Side-chain chemistry at a nanobody interface with a DUF7226 domain

A protein surface that mixes oily and polar groups poses a chemical dilemma. Covering its nonpolar side chains releases water favorably, but every charge or amide buried along the way loses hydration and needs a new partner. The site studied here, a largely helical surface of a DUF7226 domain-containing protein from the Terrabacteria group, was of this kind, with leucines, isoleucines and aromatic rings lying among lysines, glutamate and amides.

The target sequence was: MISLMEILFEEDKTTEEIAEIMQFDLRQSDYYYNAGKYLCLFEKKDVADEEKTVKKISLSKLGKDTVKLRYKERQLKLVSFILEHEIFNRLFIKVYNSGELPTKEEIQNIMRKNNVCNDGQIVRRSSSVYSWLKCIFNLQNI

The starting binder, a nanobody of 114 residues, was: QVQLVETGGGLVQPGGSLRLSCTASGFTSDIIFMTWYRQAPGKQRELVAVIISNIGYTNYTDSVRGRFTISRDNTKNMVYLQMNSLKPEDTAVYYCNVQLTPSWGQGTQVTVSS

All structures and binding effects described here were predicted by computation, and none was measured in a laboratory. Residues were numbered sequentially along each chain, without an antibody numbering scheme. Each variant was built on the running best, initially the starting binder, and compared with it.

If I32Q and Q99R were made together, the prediction ran, binding would probably be improved. In the binder's CDR1, Ile32 had rested against target Lys72, whereas the glutamine only grazed Lys72 and Leu76. In CDR3, Gln99 had packed against target Gln140 and hydrogen-bonded to its backbone, whereas the arginine merely brushed Gln140, Asn141 and Ile142. These lighter contacts did not explain the gain, and neither mutation could be credited alone. Both were carried forward.

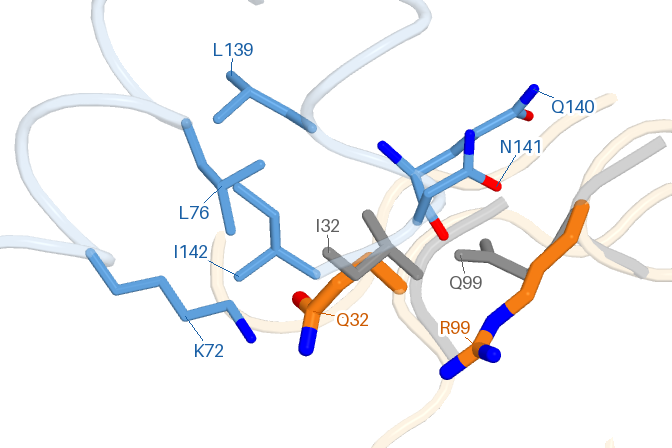
I32Q and Q99R near target Lys72, Leu76 and Gln140, with old side chains in gray, new ones in orange and target residues in blue. Only one of the repeated predictions is pictured each time, with dashes for its possible hydrogen bonds; only those that persist from model to model count as bonds in the text.

Introducing I52E and L100P was predicted to weaken binding greatly. The binder's Ile52, in CDR2, had lightly touched target Leu76, Val79, Leu83 and Phe92, while Leu100, in CDR3, had lain against target Tyr96, Gly99 and Phe137. The variant could not be placed reliably on the target. A carboxylate among nonpolar groups may have been costly, or proline may have distorted the loop. Neither mutation was kept.

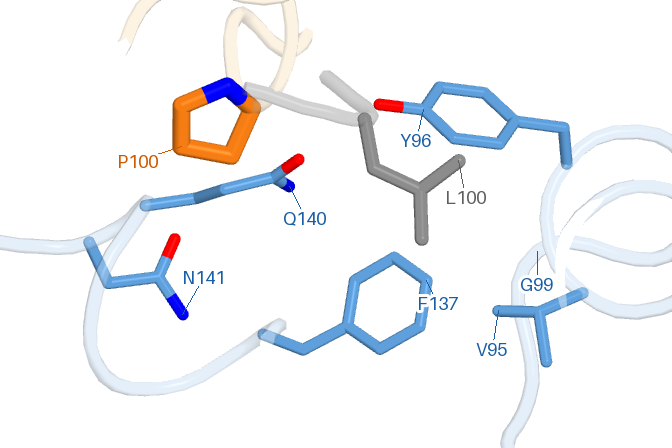
L100P beside target Tyr96, Gly99 and Phe137.

The N59V variant was set against the running best, and its computed binding was judged better. Asn59, in CDR2, had formed a hydrogen bond with target Asn89; valine instead packed against Phe92 and Ile93. The binder's Tyr57 also gained packing and a hydrogen bond with target Glu84, and Ile52 settled against Leu76. Covering the nonpolar patch, with these adjustments nearby, apparently outweighed an exposed hydrogen bond for which water could compete. Val59 joined the running best.

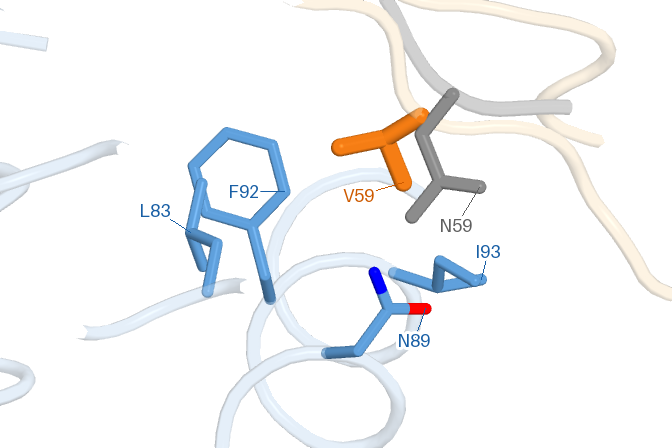
N59V among target Asn89, Phe92 and Ile93.

Should the binder carry L100G, its affinity was expected to hold about steady. Leu100 had contacted target Val95, Tyr96 and Phe137, whereas glycine made no lasting contact, and the binder's framework Tyr37 lost both its packing and its hydrogen bond with Tyr96. The contacts did not explain this tolerance, which suggested that the leucine contributed little net benefit. The running best was unchanged.

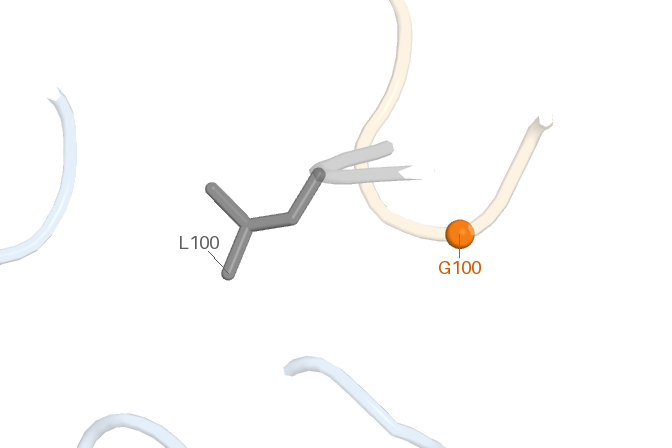
L100G, with the old binder laid onto the new pose and no target residue near enough to be drawn.

With F33D and T35R, the binder was predicted to hold the target far less firmly. In CDR1, Phe33 had packed against target Phe92 and Gln140, and Thr35 against Tyr96. No dependable model of the new complex emerged. Both mutations brought charge toward aromatic surface, and arginine added bulk where a small residue had fitted, so either could have been responsible. The pair was discarded.

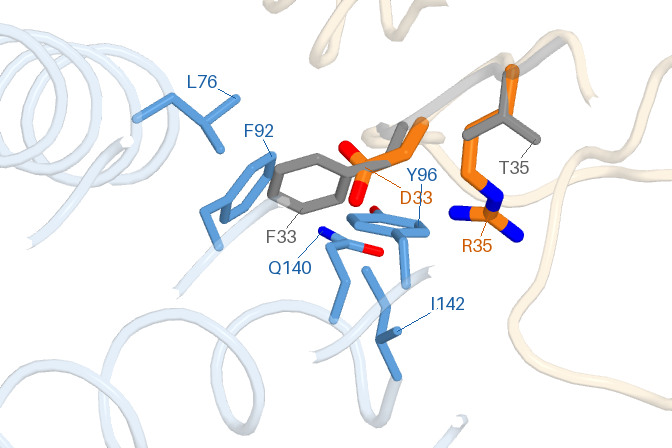
F33D and T35R, laid onto the earlier design's pose, near target Phe92, Tyr96 and Gln140.

If D30S, Y57Q and V59Y were combined, modelled binding would probably be severely compromised. Asp30, in CDR1, had by then no stable contact, and serine only skimmed target Lys72. Tyr57 had spanned target Ser80, Leu83 and Glu84, hydrogen-bonding to the last, but glutamine retained only Ser80. Tyrosine at binder position 59 met Leu83 in place of Phe92 and Ile93. The two disrupted CDR2 contacts seemed the likelier causes, though they could not be separated. None of the three was retained.

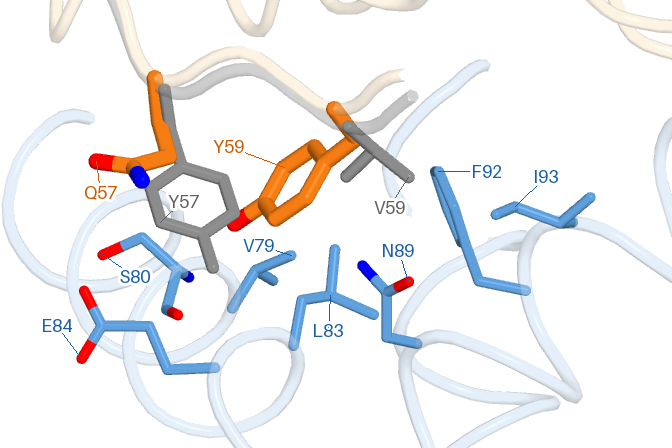
Y57Q and V59Y near target Ser80, Leu83, Glu84, Phe92 and Ile93.

When S53G, I55W and T101N were introduced, predicted binding improved. In CDR2, Ile55 had packed on target Leu76, and tryptophan extended this contact to Lys77. Binder position 53 grazed Leu76 as either serine or glycine, and position 101, in CDR3, made no steady contact in either form. Elsewhere, Ile52 shifted from target Leu76 to Phe92, Phe33 left Phe92, and Tyr37 lost its hydrogen bond to the Tyr96 backbone. The broad indole could plausibly cover both the leucine and the lysine's hydrocarbon stem, but its share of the gain was not isolated. All three mutations entered the running best.

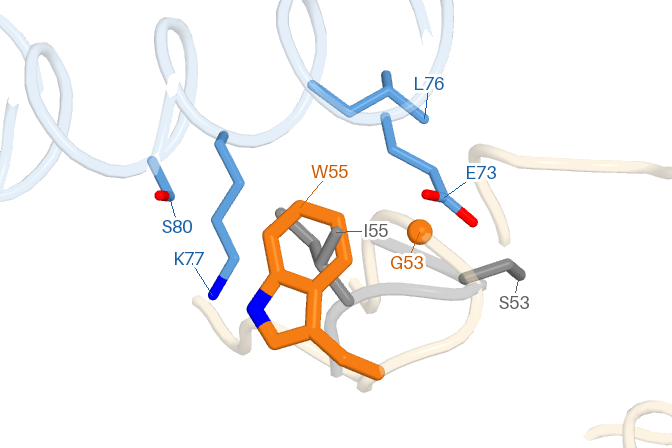
I55W and S53G beside target Leu76 and Lys77.

A variant bearing W55R, Y57D and R99Y was assessed next, and its predicted binding was judged far worse. The binder's Trp55 had covered target Leu76 and Lys77, Tyr57 had reached from Ser80 to Glu84, and Arg99 now packed on Gln140. The new binding arrangement was too uncertain to interpret. Arginine near Lys77 and aspartate near Glu84 would each bring like charges together while removing a ring, a possible reason for the loss. The variant was set aside.

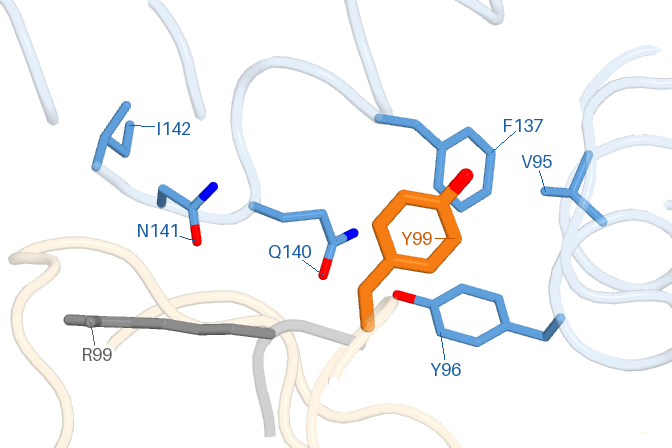
R99Y, laid onto the earlier design's pose, near target Gln140, Asn141 and Ile142.

Should the binder carry Y57L alone, its computed affinity would fall sharply. Leucine packed on target Val79 and Ser80 but gave up Leu83 and Glu84, including the hydrogen bond. The binder's Phe33 also moved from Leu76 toward Phe92 and Ile136. Nonpolar character alone thus seemed insufficient: tyrosine offered both a long, flat ring and a hydroxyl able to bond with glutamate, a combination that glutamine and aspartate also lacked. Tyr57 stayed.

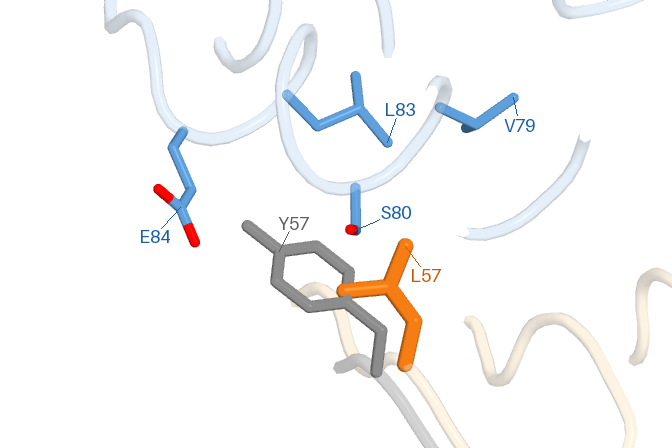
Y57L beside target Val79, Ser80, Leu83 and Glu84.

With F33E, the modelled binder held the target less firmly. Phe33 had packed against target Leu76, Leu139 and Gln140. Glutamate instead lay against Tyr96 and hydrogen-bonded to it and to Gln140. The binder's Ile52 and Trp55 gained contacts with Leu76 and Glu73, respectively, but Tyr37 and Leu100 both left Tyr96, and Leu100 also left Phe137. The new hydrogen bonds apparently could not repay the lost packing and the partial burial of a charge. The mutation was dropped.

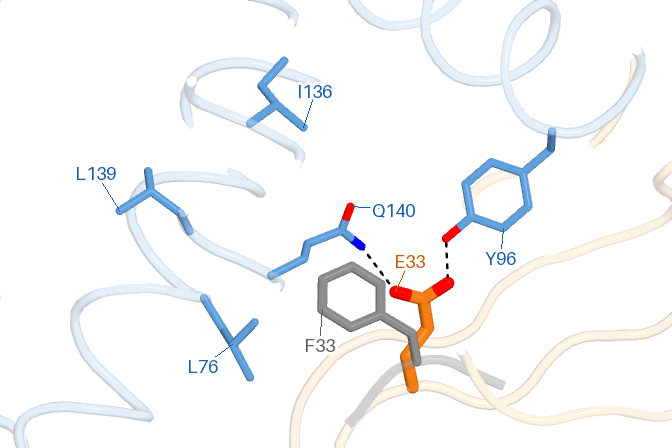
F33E among target Leu76, Tyr96, Leu139 and Gln140.

If F33I were made instead, binding would probably be compromised as well, according to the prediction. Isoleucine only brushed target Leu76 and Tyr96, and although the binder's Ile52 gained Leu76, its Tyr37, Val50 and Leu100 all lost their packing on Tyr96. Since an uncharged replacement also fared worse, the size and shape of the phenyl ring seemed to matter, perhaps by seating the neighboring residues. Phe33 was kept.

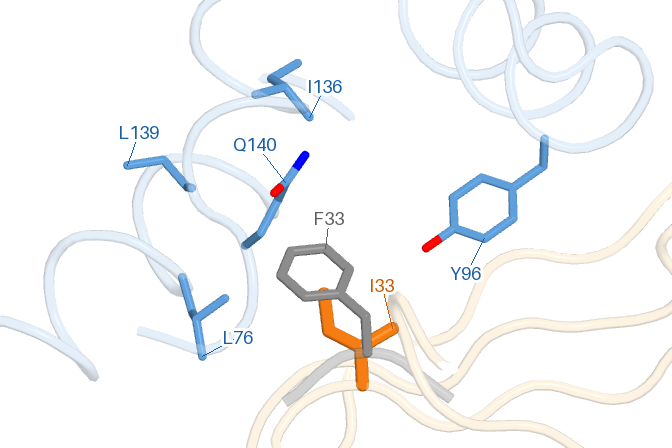
F33I near target Leu76, Tyr96 and Leu139.

Once V50Y, R99Y and L100I were introduced, binding was expected to weaken markedly. Val50, in CDR2, had fitted against target Phe92 and Tyr96, Arg99 against Gln140, and Leu100 against Tyr96, Phe137 and Gln140. No convincing placement was found for the variant. A tyrosine may have crowded the space that valine filled, although R99Y, never tested alone, could also have contributed. The running best stood.

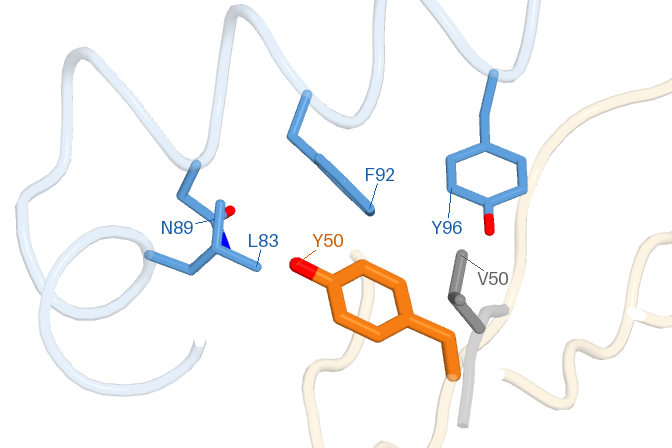
V50Y beside target Phe92 and Tyr96.

The variant combining F33I with V59N was compared with the running best, and its computed binding was judged far worse. It removed the ring that met target Leu76, Leu139 and Gln140 and the valine that met Phe92 and Ile93, and it yielded no trustworthy complex. The loss exceeded that of F33I alone, consistent with the earlier preference for valine over asparagine at binder position 59. Neither mutation was adopted.

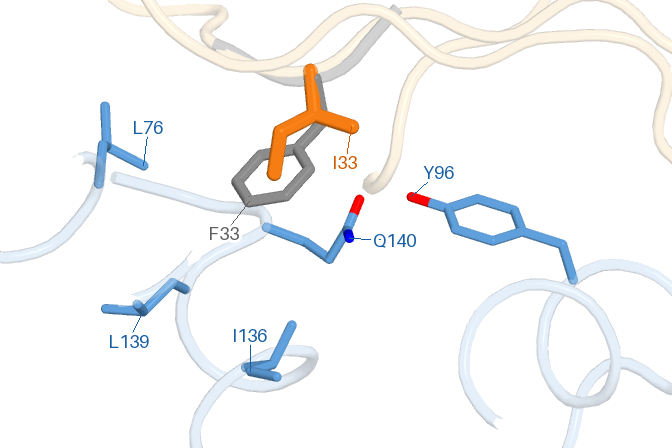
F33I, laid onto the earlier design's pose, near target Leu76, Leu139 and Gln140.

Should the binder carry W55I, V59N and R99G, its affinity was predicted to fall steeply. Ile55 kept target Leu76 but lost Lys77, Asn59 traded packing on Phe92 and Ile93 for slight contact with Asn89 and Ile93, and Gly99 only grazed Tyr96 and Gln140. The binder's Phe33 regained Phe92 and Tyr37 its bond to the Tyr96 backbone, but Tyr57 lost Glu84 entirely. That contact had first appeared with Val59, suggesting that the valine helped position the tyrosine, though three simultaneous mutations left this uncertain. None was carried forward.

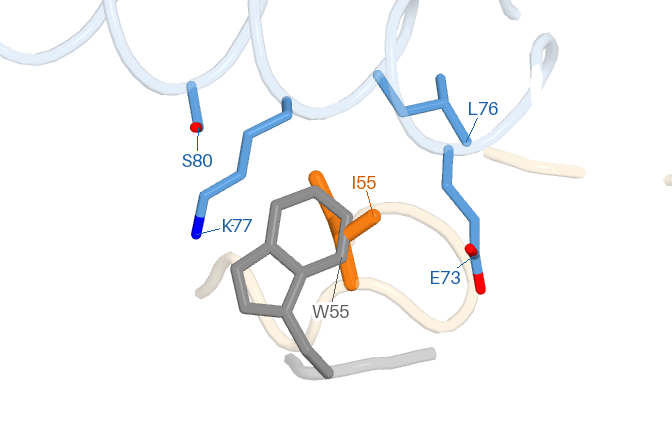
W55I beside target Leu76 and Lys77.

With L100F, the binder was predicted to hold the target about as firmly. Phenylalanine met the same target residues as leucine, namely Tyr96, Phe137 and Gln140, while the binder's Phe33 exchanged Leu139 for Phe92. Together with the glycine result, this suggested that side-chain size mattered little at this position. Leu100 remained.

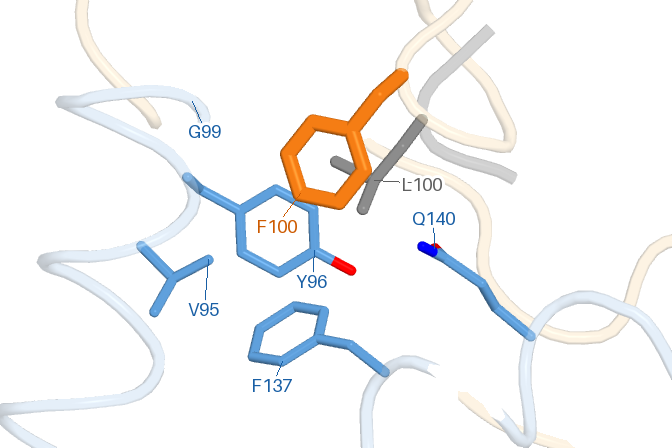
L100F beside target Tyr96, Phe137 and Gln140.

The best design overall carried I32Q, S53G, I55W, N59V, Q99R and T101N. Its predicted binding was far better than that of the starting binder, although the modelled interface was only moderately confident.

Its sequence was: QVQLVETGGGLVQPGGSLRLSCTASGFTSDIQFMTWYRQAPGKQRELVAVIIGNWGYTVYTDSVRGRFTISRDNTKNMVYLQMNSLKPEDTAVYYCNVRLNPSWGQGTQVTVSS

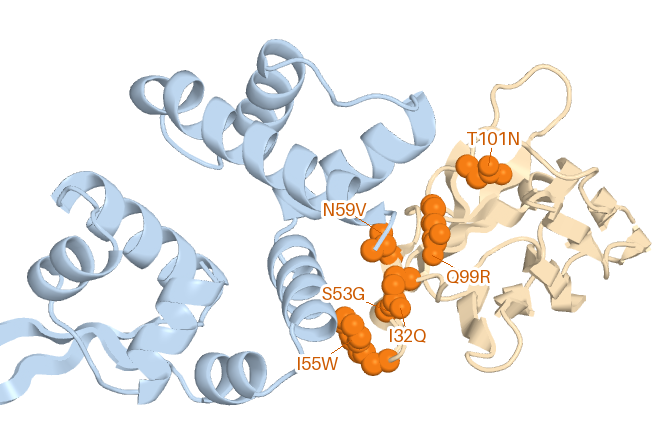
The final complex, with the target in pale blue, the binder in pale orange and side chains that differ from the start as orange spheres.

Taken together, the predictions favored well-fitted nonpolar coverage of this target, supported by a few hydrogen bonds. The clearest preferences in the binder were for tyrosine at 57, lying along target Ser80 and Leu83 and bonding to Glu84; a compact nonpolar valine at 59, against Phe92 and Ile93; and phenylalanine at 33, against Leu76, Leu139 and Gln140. Tryptophan at 55, over Leu76 and Lys77, glutamine at 32 and arginine at 99 were favored only as parts of combinations. The binder's Thr35, Tyr37, Leu47, Val50 and Ile52 completed the surface facing Phe92, Ile93 and Tyr96, with the Leu47 backbone bonding to Asn97, but none was tested alone. Position 100 tolerated glycine, leucine and phenylalanine alike. The predictions argued against replacing the rings at 33 and 57 with aliphatic or polar groups and against asparagine at 59. More tentatively, they disfavored bulky residues at 50 and 59, proline at 100, and charges facing the target's nonpolar patches or like charges.